# Side-chain substitutions in a minibinder against glutamyl-tRNA amidotransferase

A tyrosine, its ring within reach of two binder helices at once, is the most distinctive residue of this site. It lies among methionines and charged side chains on a helical surface of the target, a glutamyl-tRNA amidotransferase from unclassified Spirochaetota, or possibly one domain of it. All structures and binding effects described here are computed, and none is measured.

Target sequence: MNLLERIEAGMKEALKSGDRDRSETLKMLKSDMMYEKGKTGKDLTEEQMQESVMRGAKRRKESIREYDAAGRKDLSDKEAVELKIIEEFLPAQMSPEEIEKAVDKILSSAGEVSQKDFGKIMGMASKELKGKADGAIIKEIVQKRLEGK

Starting minibinder of 84 residues: GIQRALKRLPPEGAAPVQEVIELWEGLPPEERAKAKTPLEQVVAIIELFEKIKKETGLSKAEVISIIRNLWLLMAYVLDEEEAQ

Folding the sequences together gives this model.
Amino acid sequence: MNLLERIEAGMKEALKSGDRDRSETLKMLKSDMMYEKGKTGKDLTEEQMQESVMRGAKRRKESIREYDAAGRKDLSDKEAVELKIIEEFLPAQMSPEEIEKAVDKILSSAGEVSQKDFGKIMGMASKELKGKADGAIIKEIVQKRLEGK
Amino acid sequence: GIQRALKRLPPEGAAPVQEVIELWEGLPPEERAKAKTPLEQVVAIIELFEKIKKETGLSKAEVISIIRNLWLLMAYVLDEEEAQ
């Protein structure tokens, strides 16, 4: 069962159980996928479906930060509920600590590195952690590890 | 349609979304004619807002709220089309 089919099944179950937050959140994810499909005219690959769901999660994280900064906890809390639902449809997301450990392992296997190797290290980390970690967090950690080298 | 789906939005979010809809409705008829179905129209409205959002003078939180409610509007329009 591909990711879109899982989302559609989740929508149907949420409707049957009266879970409005879940059904509406999953409808928004489906809509994002239909928008992407409309741009290309082709069915999405599993990778493209995963990227769409990741965008949905990233958007909620950004919204939480901005709504908190604006003093709108009511809106921030709503986004947080949606984020937890969206995360159920992704691989387990790595914590910043887990990402740091993965980057450190990549660096230890790469030998001696400096700031000019940023692109190489970033490429290796992005490939290994694809789908499990936010690229901005990976970038921040790699930058920090290469600082002063 | 769009107006029916708009009524389903939270009241606080509906007014700014209506303003974006009105901006789209103010475009030349030939531009608007490219979007024939309600779903195509909402997609065009989202794309219009994404294009102009930095020029609006709105805060980041306001832009995020409008984008969220435009995506929610699209989800409601899609819901209506699947019910038919």
């Amino acid at each position: 069962m591909n990711l879109l089919e899982r989302i559609e099944a989740g929508m149907k179950e949420a409707l049957k159980s009266g879970d409005r937050d879940r059904s509406e959140t999953l409808k928004m994810l489906k809509s994002d996928m239909m928008y992407e499909k409309g741009k290309t005219g082709k069915d999405l690959t599993e990778e493209q479906m995963q990227e769409s769901v990741m965008r949905g999660a990233k958007r909620r994280k950004e919204s939480i930060r901005e709504y908190d900064a604006a003093g709108r906890k009511d809106l921030s809390d709503k986004e947080a509920v949606e984020l937890k639902i969206i995360e159920e449809f992704l691989p387990a997301q790595m914590s910043p600590e887990e990402i740091e450990k993965a980057v450190d392992k990549i660096l230890s296997s790469a030998g001696e590195v400096s700031q000019k190797d940023f692109g190489k290290i970033m490429g290796m980390a992005s490939k290994e952690l694809k789908g499990k970690a936010d690229g901005a967090i990976i970038k921040e950690i790699v930058q920090k590890r290469l600082e002063g080298k | 349609g769009i107006q029916r789906a708009l009524k389903r939005l939270p009241p606080e979010g509906a007014a700014p979304v209506q303003e974006v809809i009105e901006l789209w409705e103010g475009l030349p008829p030939e531009e608007r004619a490219k979007a024939k179905t309600p779903l195509e129209q909402v997609v065009a409205i989202i794309e219009l807002f994404e294009k102009i959002k930095k020029e609006t003078g709105l805060s980041k939180a306001e832009v995020i709220s409008i984008i969220r409610n435009l995506w929610l509007l699209m989800a409601y329009v899609l819901d209506e089309e699947e019910a038919q």

That tyrosine, target Tyr35, meets Val43 and Glu47 of binder helix 4 and Met74 of binder helix 5. Helix 5 supplies most of the remaining interface, running from target Glu66 and Tyr67, across Met28 and Ser31, to Lys27 and Lys30. Each variant is made from and compared with the template, meaning the best design up to that point.

## R68K

With the template as the baseline, R68K lowers predicted affinity for the target. Binder Arg68, on helix 5, forms salt bridges with target Glu79 and Glu82, despite lying near target Arg60 and Lys78. The lysine variant cannot be placed reliably on the target. Since lysine keeps the charge, the reach and broad hydrogen-bonding edge of arginine probably matter too. Arg68 stays.

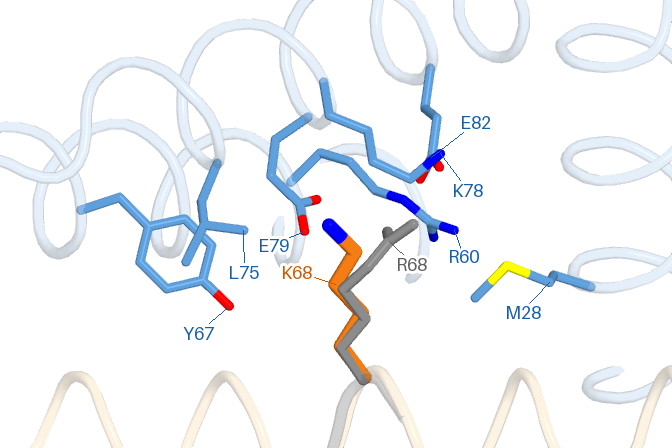
R68K overlaid on the template's pose, with the old side chain gray, the new one orange and target residues, including Arg60, Lys78, Glu79 and Glu82, blue. Only one of the repeated predictions is pictured each time, with dashes for its possible hydrogen bonds; only those that persist from model to model count as bonds in the text.

## P38L

Here P38L sharply lowers predicted binding and is set aside. Binder Pro38, in helix 4, has no lasting contact with the target, and the variant has no dependable bound arrangement. Contacts do not explain the loss, although proline may help set the local backbone shape.

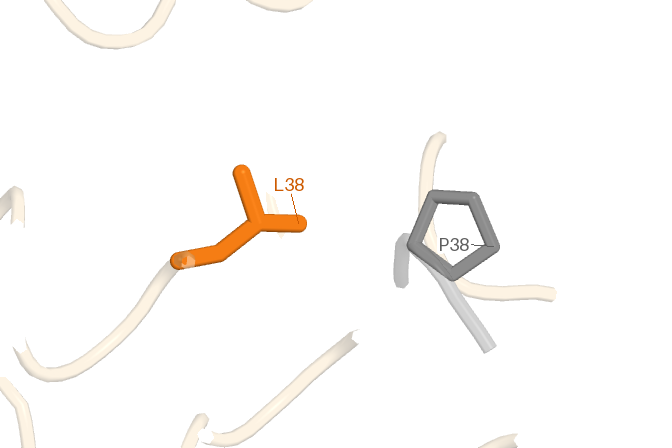
P38L overlaid on the template's pose, with no target residue near enough to draw.

## A75R

Assessed with A75R, the binder is predicted to underperform the template by a wide margin. Binder Ala75, on helix 5, fits against target Lys27 and Met28, whereas the variant's placement is uncertain. A long cation plausibly crowds this close approach and repels target Lys27. Alanine is retained.

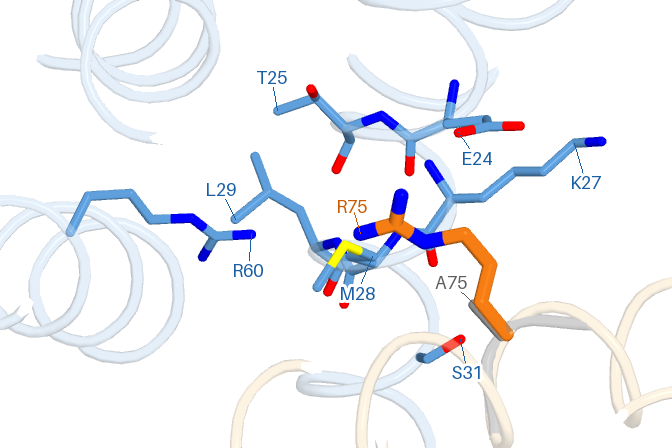
A75R overlaid on the template's pose, near target Glu24, Lys27, Met28 and Ser31.

## R68Q

Predicted affinity following R68Q, with the template as reference, decreases greatly. Glutamine can form hydrogen bonds but cannot replace the salt bridges from binder Arg68 to target Glu79 and Glu82, and no trustworthy complex emerges. The loss exceeds that with lysine, suggesting that both charge and shape contribute. The template keeps arginine.

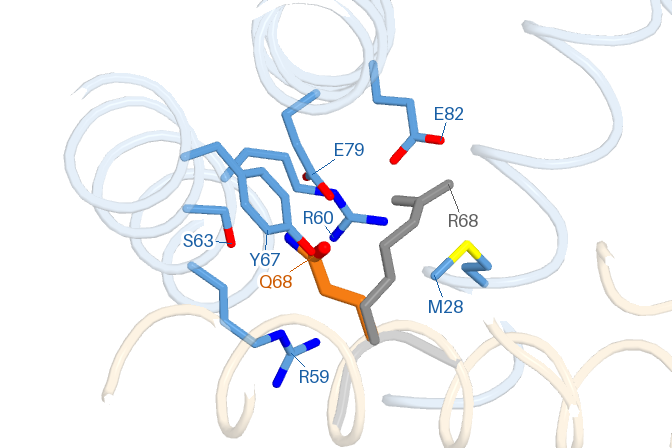
R68Q overlaid on the template's pose, near target Arg60, Tyr67, Glu79 and Glu82.

## W71Y

Predicted affinity after W71Y is improved. Binder Trp71, on helix 5, rests against target Asp32, while the tyrosine rests against target Arg59. The smaller ring with its polar tip may suit this charged patch better, and aromatic rings often pair well with arginine. Although binder Glu47 loses its hydrogen bond to target Tyr35, this variant becomes the template.

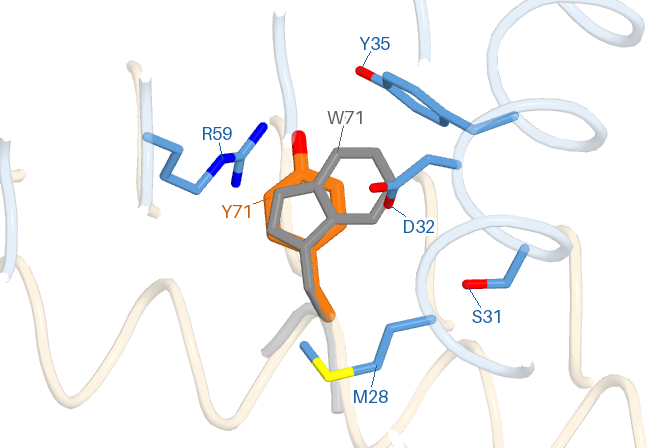
W71Y with target Met28, Ser31, Asp32, Tyr35 and Arg59.

## E47V

Against the new template, E47V greatly lowers predicted affinity. Binder Glu47, on helix 4, now only grazes target Tyr35, yet valine leaves the binding mode unresolved. So faint a contact hardly explains the result, though a β-branched, nonpolar residue may be a poor fit for this part of the helix. Glu47 remains.

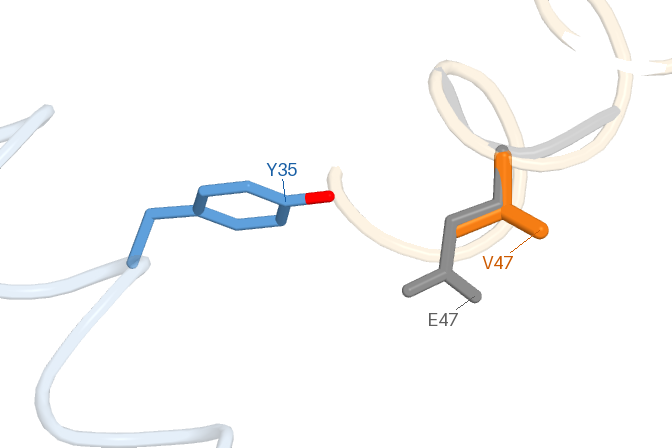
E47V overlaid on the template's pose, beside target Tyr35.

## D79E

Here D79E raises predicted binding. Binder Asp79, late in helix 5, forms a salt bridge with target Lys27; glutamate preserves it and also lies against the lysine. Elsewhere, binder Ala75 gains a backbone hydrogen bond to target Ser31. The extra methylene may let the charges pair while the helix settles more comfortably. D79E joins W71Y in the template.

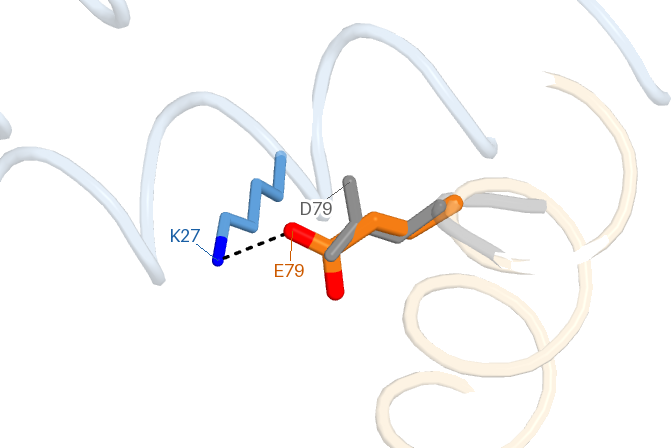
D79E with target Lys27.

## A61V

Assessed with A61V, the binder is expected to perform much like the template. Either side chain at this early position in helix 5 touches target Tyr67. With valine, binder Lys60 leaves target Glu66, and the backbone bond from binder Ala75 to target Ser31 disappears. The added bulk seems tolerated without net benefit, so Ala61 stays.

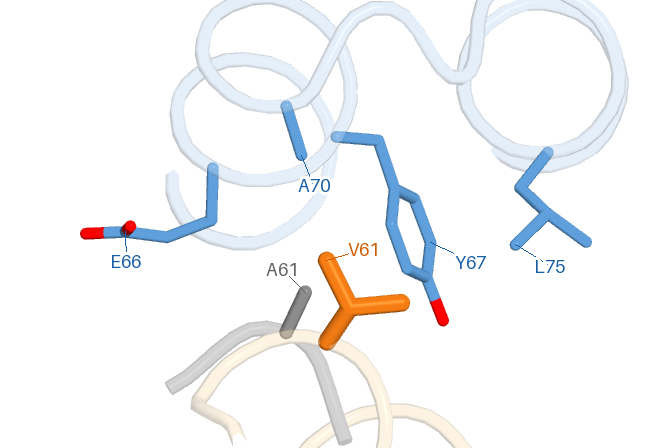
A61V with target Glu66, Tyr67, Ala70 and Leu75.

## K60Y

Computed affinity following K60Y decreases relative to the template. Binder Lys60, on helix 5, lies against target Glu66, and so does the tyrosine. Because the contact survives, the likely cost is the loss of positive charge beside an acidic residue, even without a defined salt bridge. Lysine is kept.

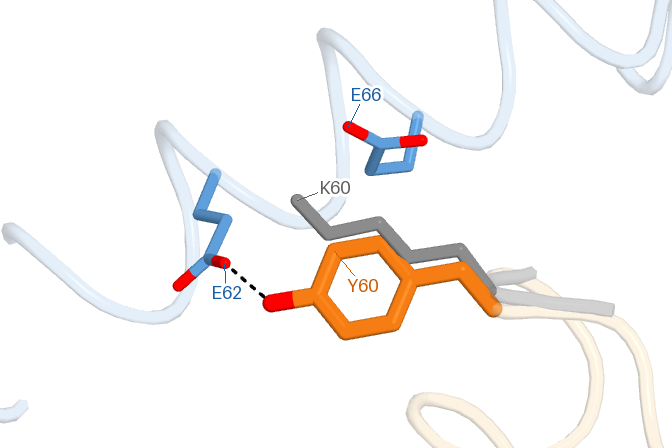
K60Y with target Glu62 and Glu66.

## Y76E

Predicted affinity after Y76E is much reduced. Binder Tyr76, on helix 5, hydrogen-bonds to target Glu24, while glutamate pairs with target Lys27 instead. That lysine already has binder Glu79 as a partner, so the new salt bridge may add little while bringing negative charge near target Glu24. The template retains Tyr76.

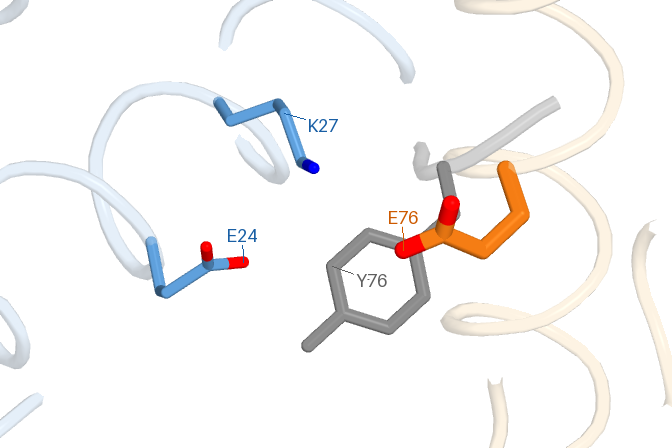
Y76E with target Glu24 and Lys27.

## E82R

With the template as the baseline, E82R strongly lowers modelled affinity and is not adopted. Binder Glu82, near the end of helix 5, forms a salt bridge with target Lys30. Arginine puts a positive charge beside that lysine, presumably turning attraction into repulsion. Binder Ala75 also loses its backbone bond to target Ser31.

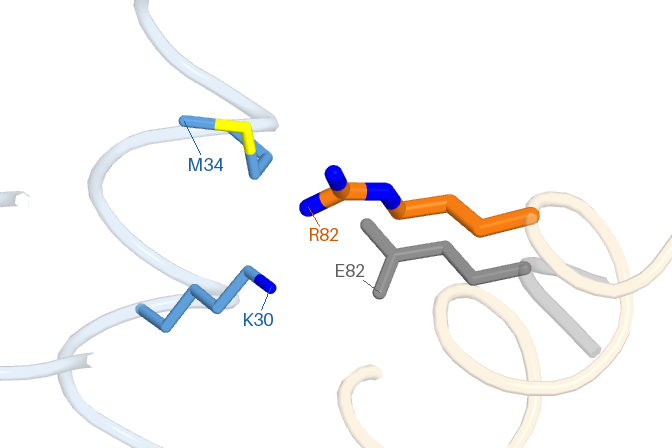
E82R with target Lys30 and Met34.

## V43P

Here V43P keeps predicted binding about steady. Binder Val43, on helix 4, sits against target Tyr35, and proline does likewise. Although proline often disturbs helices, its compact nonpolar ring appears to be an adequate replacement at this position. With no clear advantage to the change, Val43 stays.

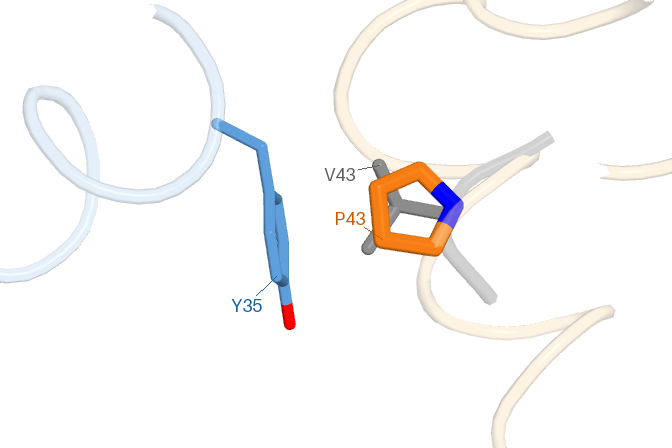
V43P with target Tyr35.

## A75V

Assessed with A75V, the binder is predicted to fall far below the template. Valine still touches target Lys27 and Met28, but the backbone bond to target Ser31 is lost, as is the hydrogen bond from binder Tyr76 to target Glu24. Binder Arg8 no longer lies near the like charge of target Lys27, which evidently does not compensate. Together with A75R, this suggests that extra bulk unseats helix 5, and Ala75 is kept.

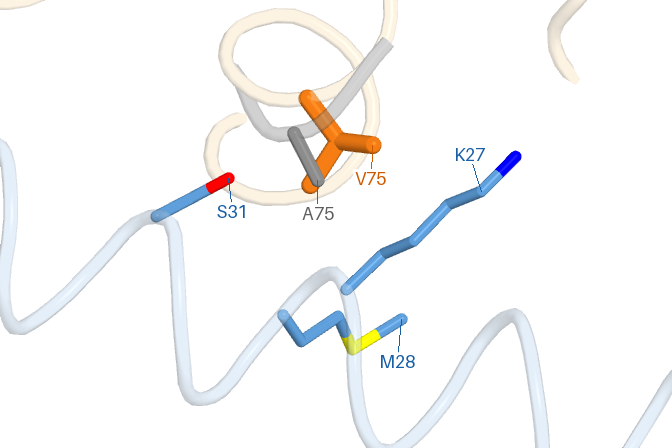
A75V with target Lys27, Met28 and Ser31.

## M74S

Predicted affinity following M74S, with the template as reference, decreases steeply. Binder Met74, on helix 5, lies across target Ser31 and Tyr35. Serine gives up that packing for side-chain and backbone hydrogen bonds to target Ser31. Binder Leu72 gains contact with target Glu24, while binder Ala75 loses its backbone bond. The new polar contacts apparently cannot replace methionine's nonpolar surface, so Met74 remains.

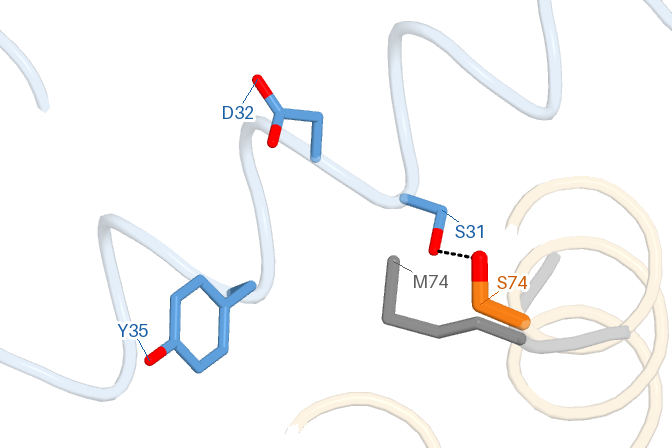
M74S with target Ser31, Asp32 and Tyr35.

## E40A

Computed affinity after E40A is reduced. Neither binder Glu40, on helix 4, nor the alanine engages the target consistently, so contacts offer no explanation. An effect on the binder's own structure or overall charge is possible. Glutamate is retained.

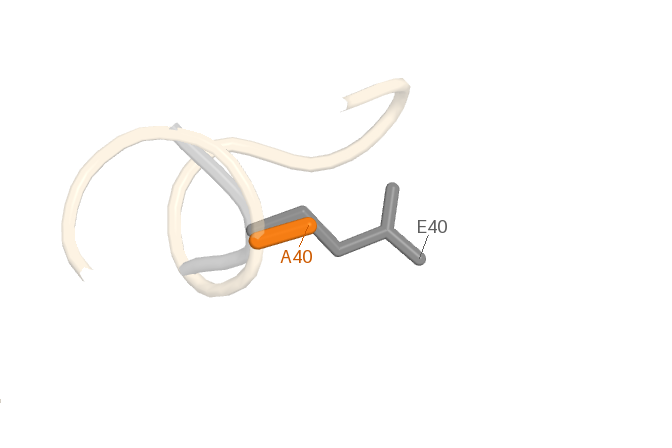
E40A, with no target residue near enough to draw.

## E12L

Relative to the template, E12L greatly lowers predicted affinity. In this template binder Glu12, on helix 2, forms a salt bridge with target Arg72, outside the main site. Leucine finds no stable partner, and the backbone bond from binder Ala75 to target Ser31 is lost. Removing the peripheral charge pair may account for part of the decline. Glu12 stays.

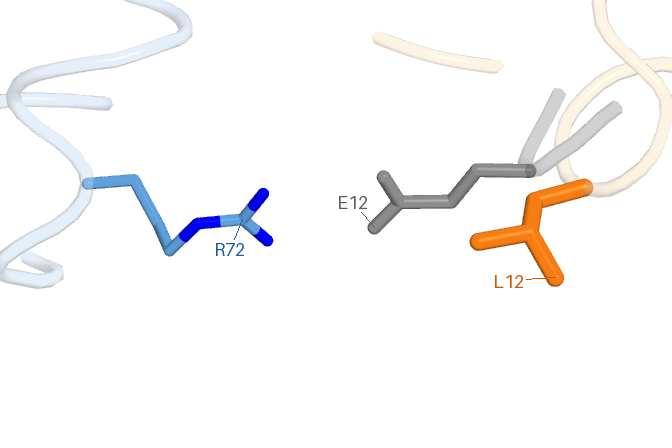
E12L with target Arg72.

## E82Y

Here E82Y lowers predicted binding. The salt bridge from binder Glu82 to target Lys30 disappears, and tyrosine makes no persistent contact in its place. The loss is milder than with arginine, consistent with removing an attraction without adding a repulsion. The template keeps glutamate.

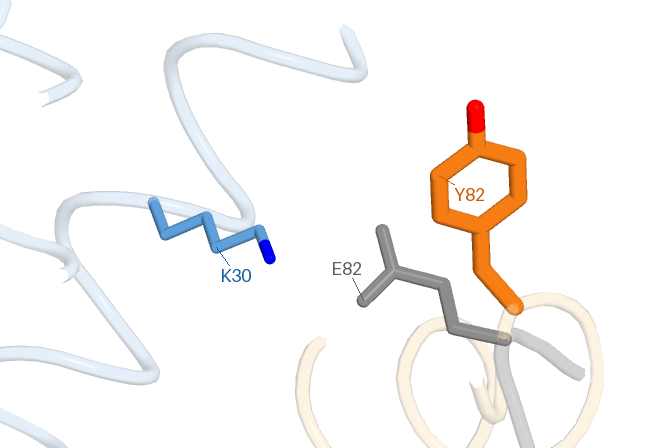
E82Y with target Lys30.

## L39F

Assessed with L39F, the binder is predicted to outperform the template. Binder Leu39, on helix 4, has no sustained contact with the target, whereas phenylalanine reaches target Met34 and Tyr35. The larger, flat ring probably covers nonpolar surface that leucine leaves open. L39F is carried forward.

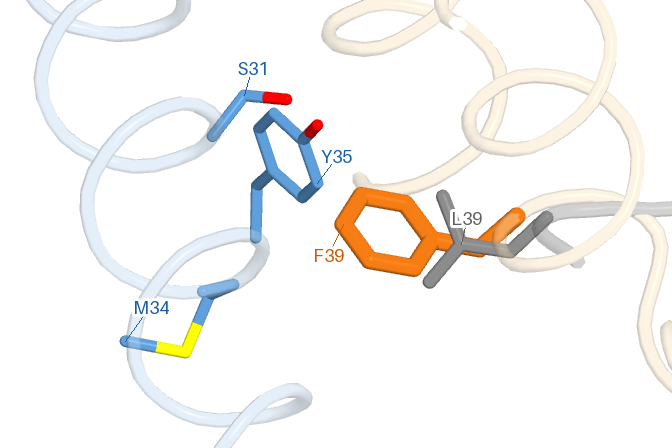
L39F with target Ser31, Met34 and Tyr35.

## The resulting design

The best design overall is W71Y+D79E+L39F, which is predicted to bind far better than the starting minibinder. Its interface is modelled with confidence. In this complex binder Tyr71 touches target Tyr35 as well as Arg59, and binder Glu47 again hydrogen-bonds to target Tyr35.

Final sequence: GIQRALKRLPPEGAAPVQEVIELWEGLPPEERAKAKTPFEQVVAIIELFEKIKKETGLSKAEVISIIRNLYLLMAYVLEEEEAQ

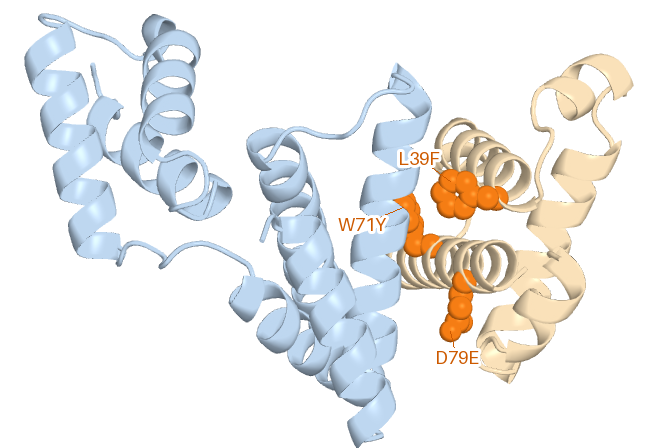
The whole final complex, with the target pale blue, the binder pale orange and the side chains of W71Y+D79E+L39F as orange spheres.

## What the target wants from a binder

The predictions favor nonpolar and aromatic cover around target Tyr35, supplied by binder Phe39, Val43, Tyr71 and Met74, with binder Glu47 as a polar partner. Where helix 5 passes target Lys27 and Met28, they favor a side chain as small as alanine at binder position 75. Binder Ile64, Leu72 and Leu78 extend the packing, although no variant tests them.

Around this core, the predictions favor polar side chains matched in both charge and length. On the binder, these are Arg68 for target Glu79 and Glu82, Lys60 near target Glu66, Tyr76 for target Glu24, and glutamates at positions 79 and 82 for target Lys27 and Lys30. Valine at binder position 61 and proline at 43 are tolerated but bring no clear gain.

The changes to avoid, on this computed evidence, are added bulk at binder position 75, a small polar residue at 74, an acid at 76, and shortening, neutralizing or reversing the paired charges. Binder Glu12, Pro38 and Glu40 are also best kept: none is part of the final interface, yet the substitution tried at each lowers predicted affinity.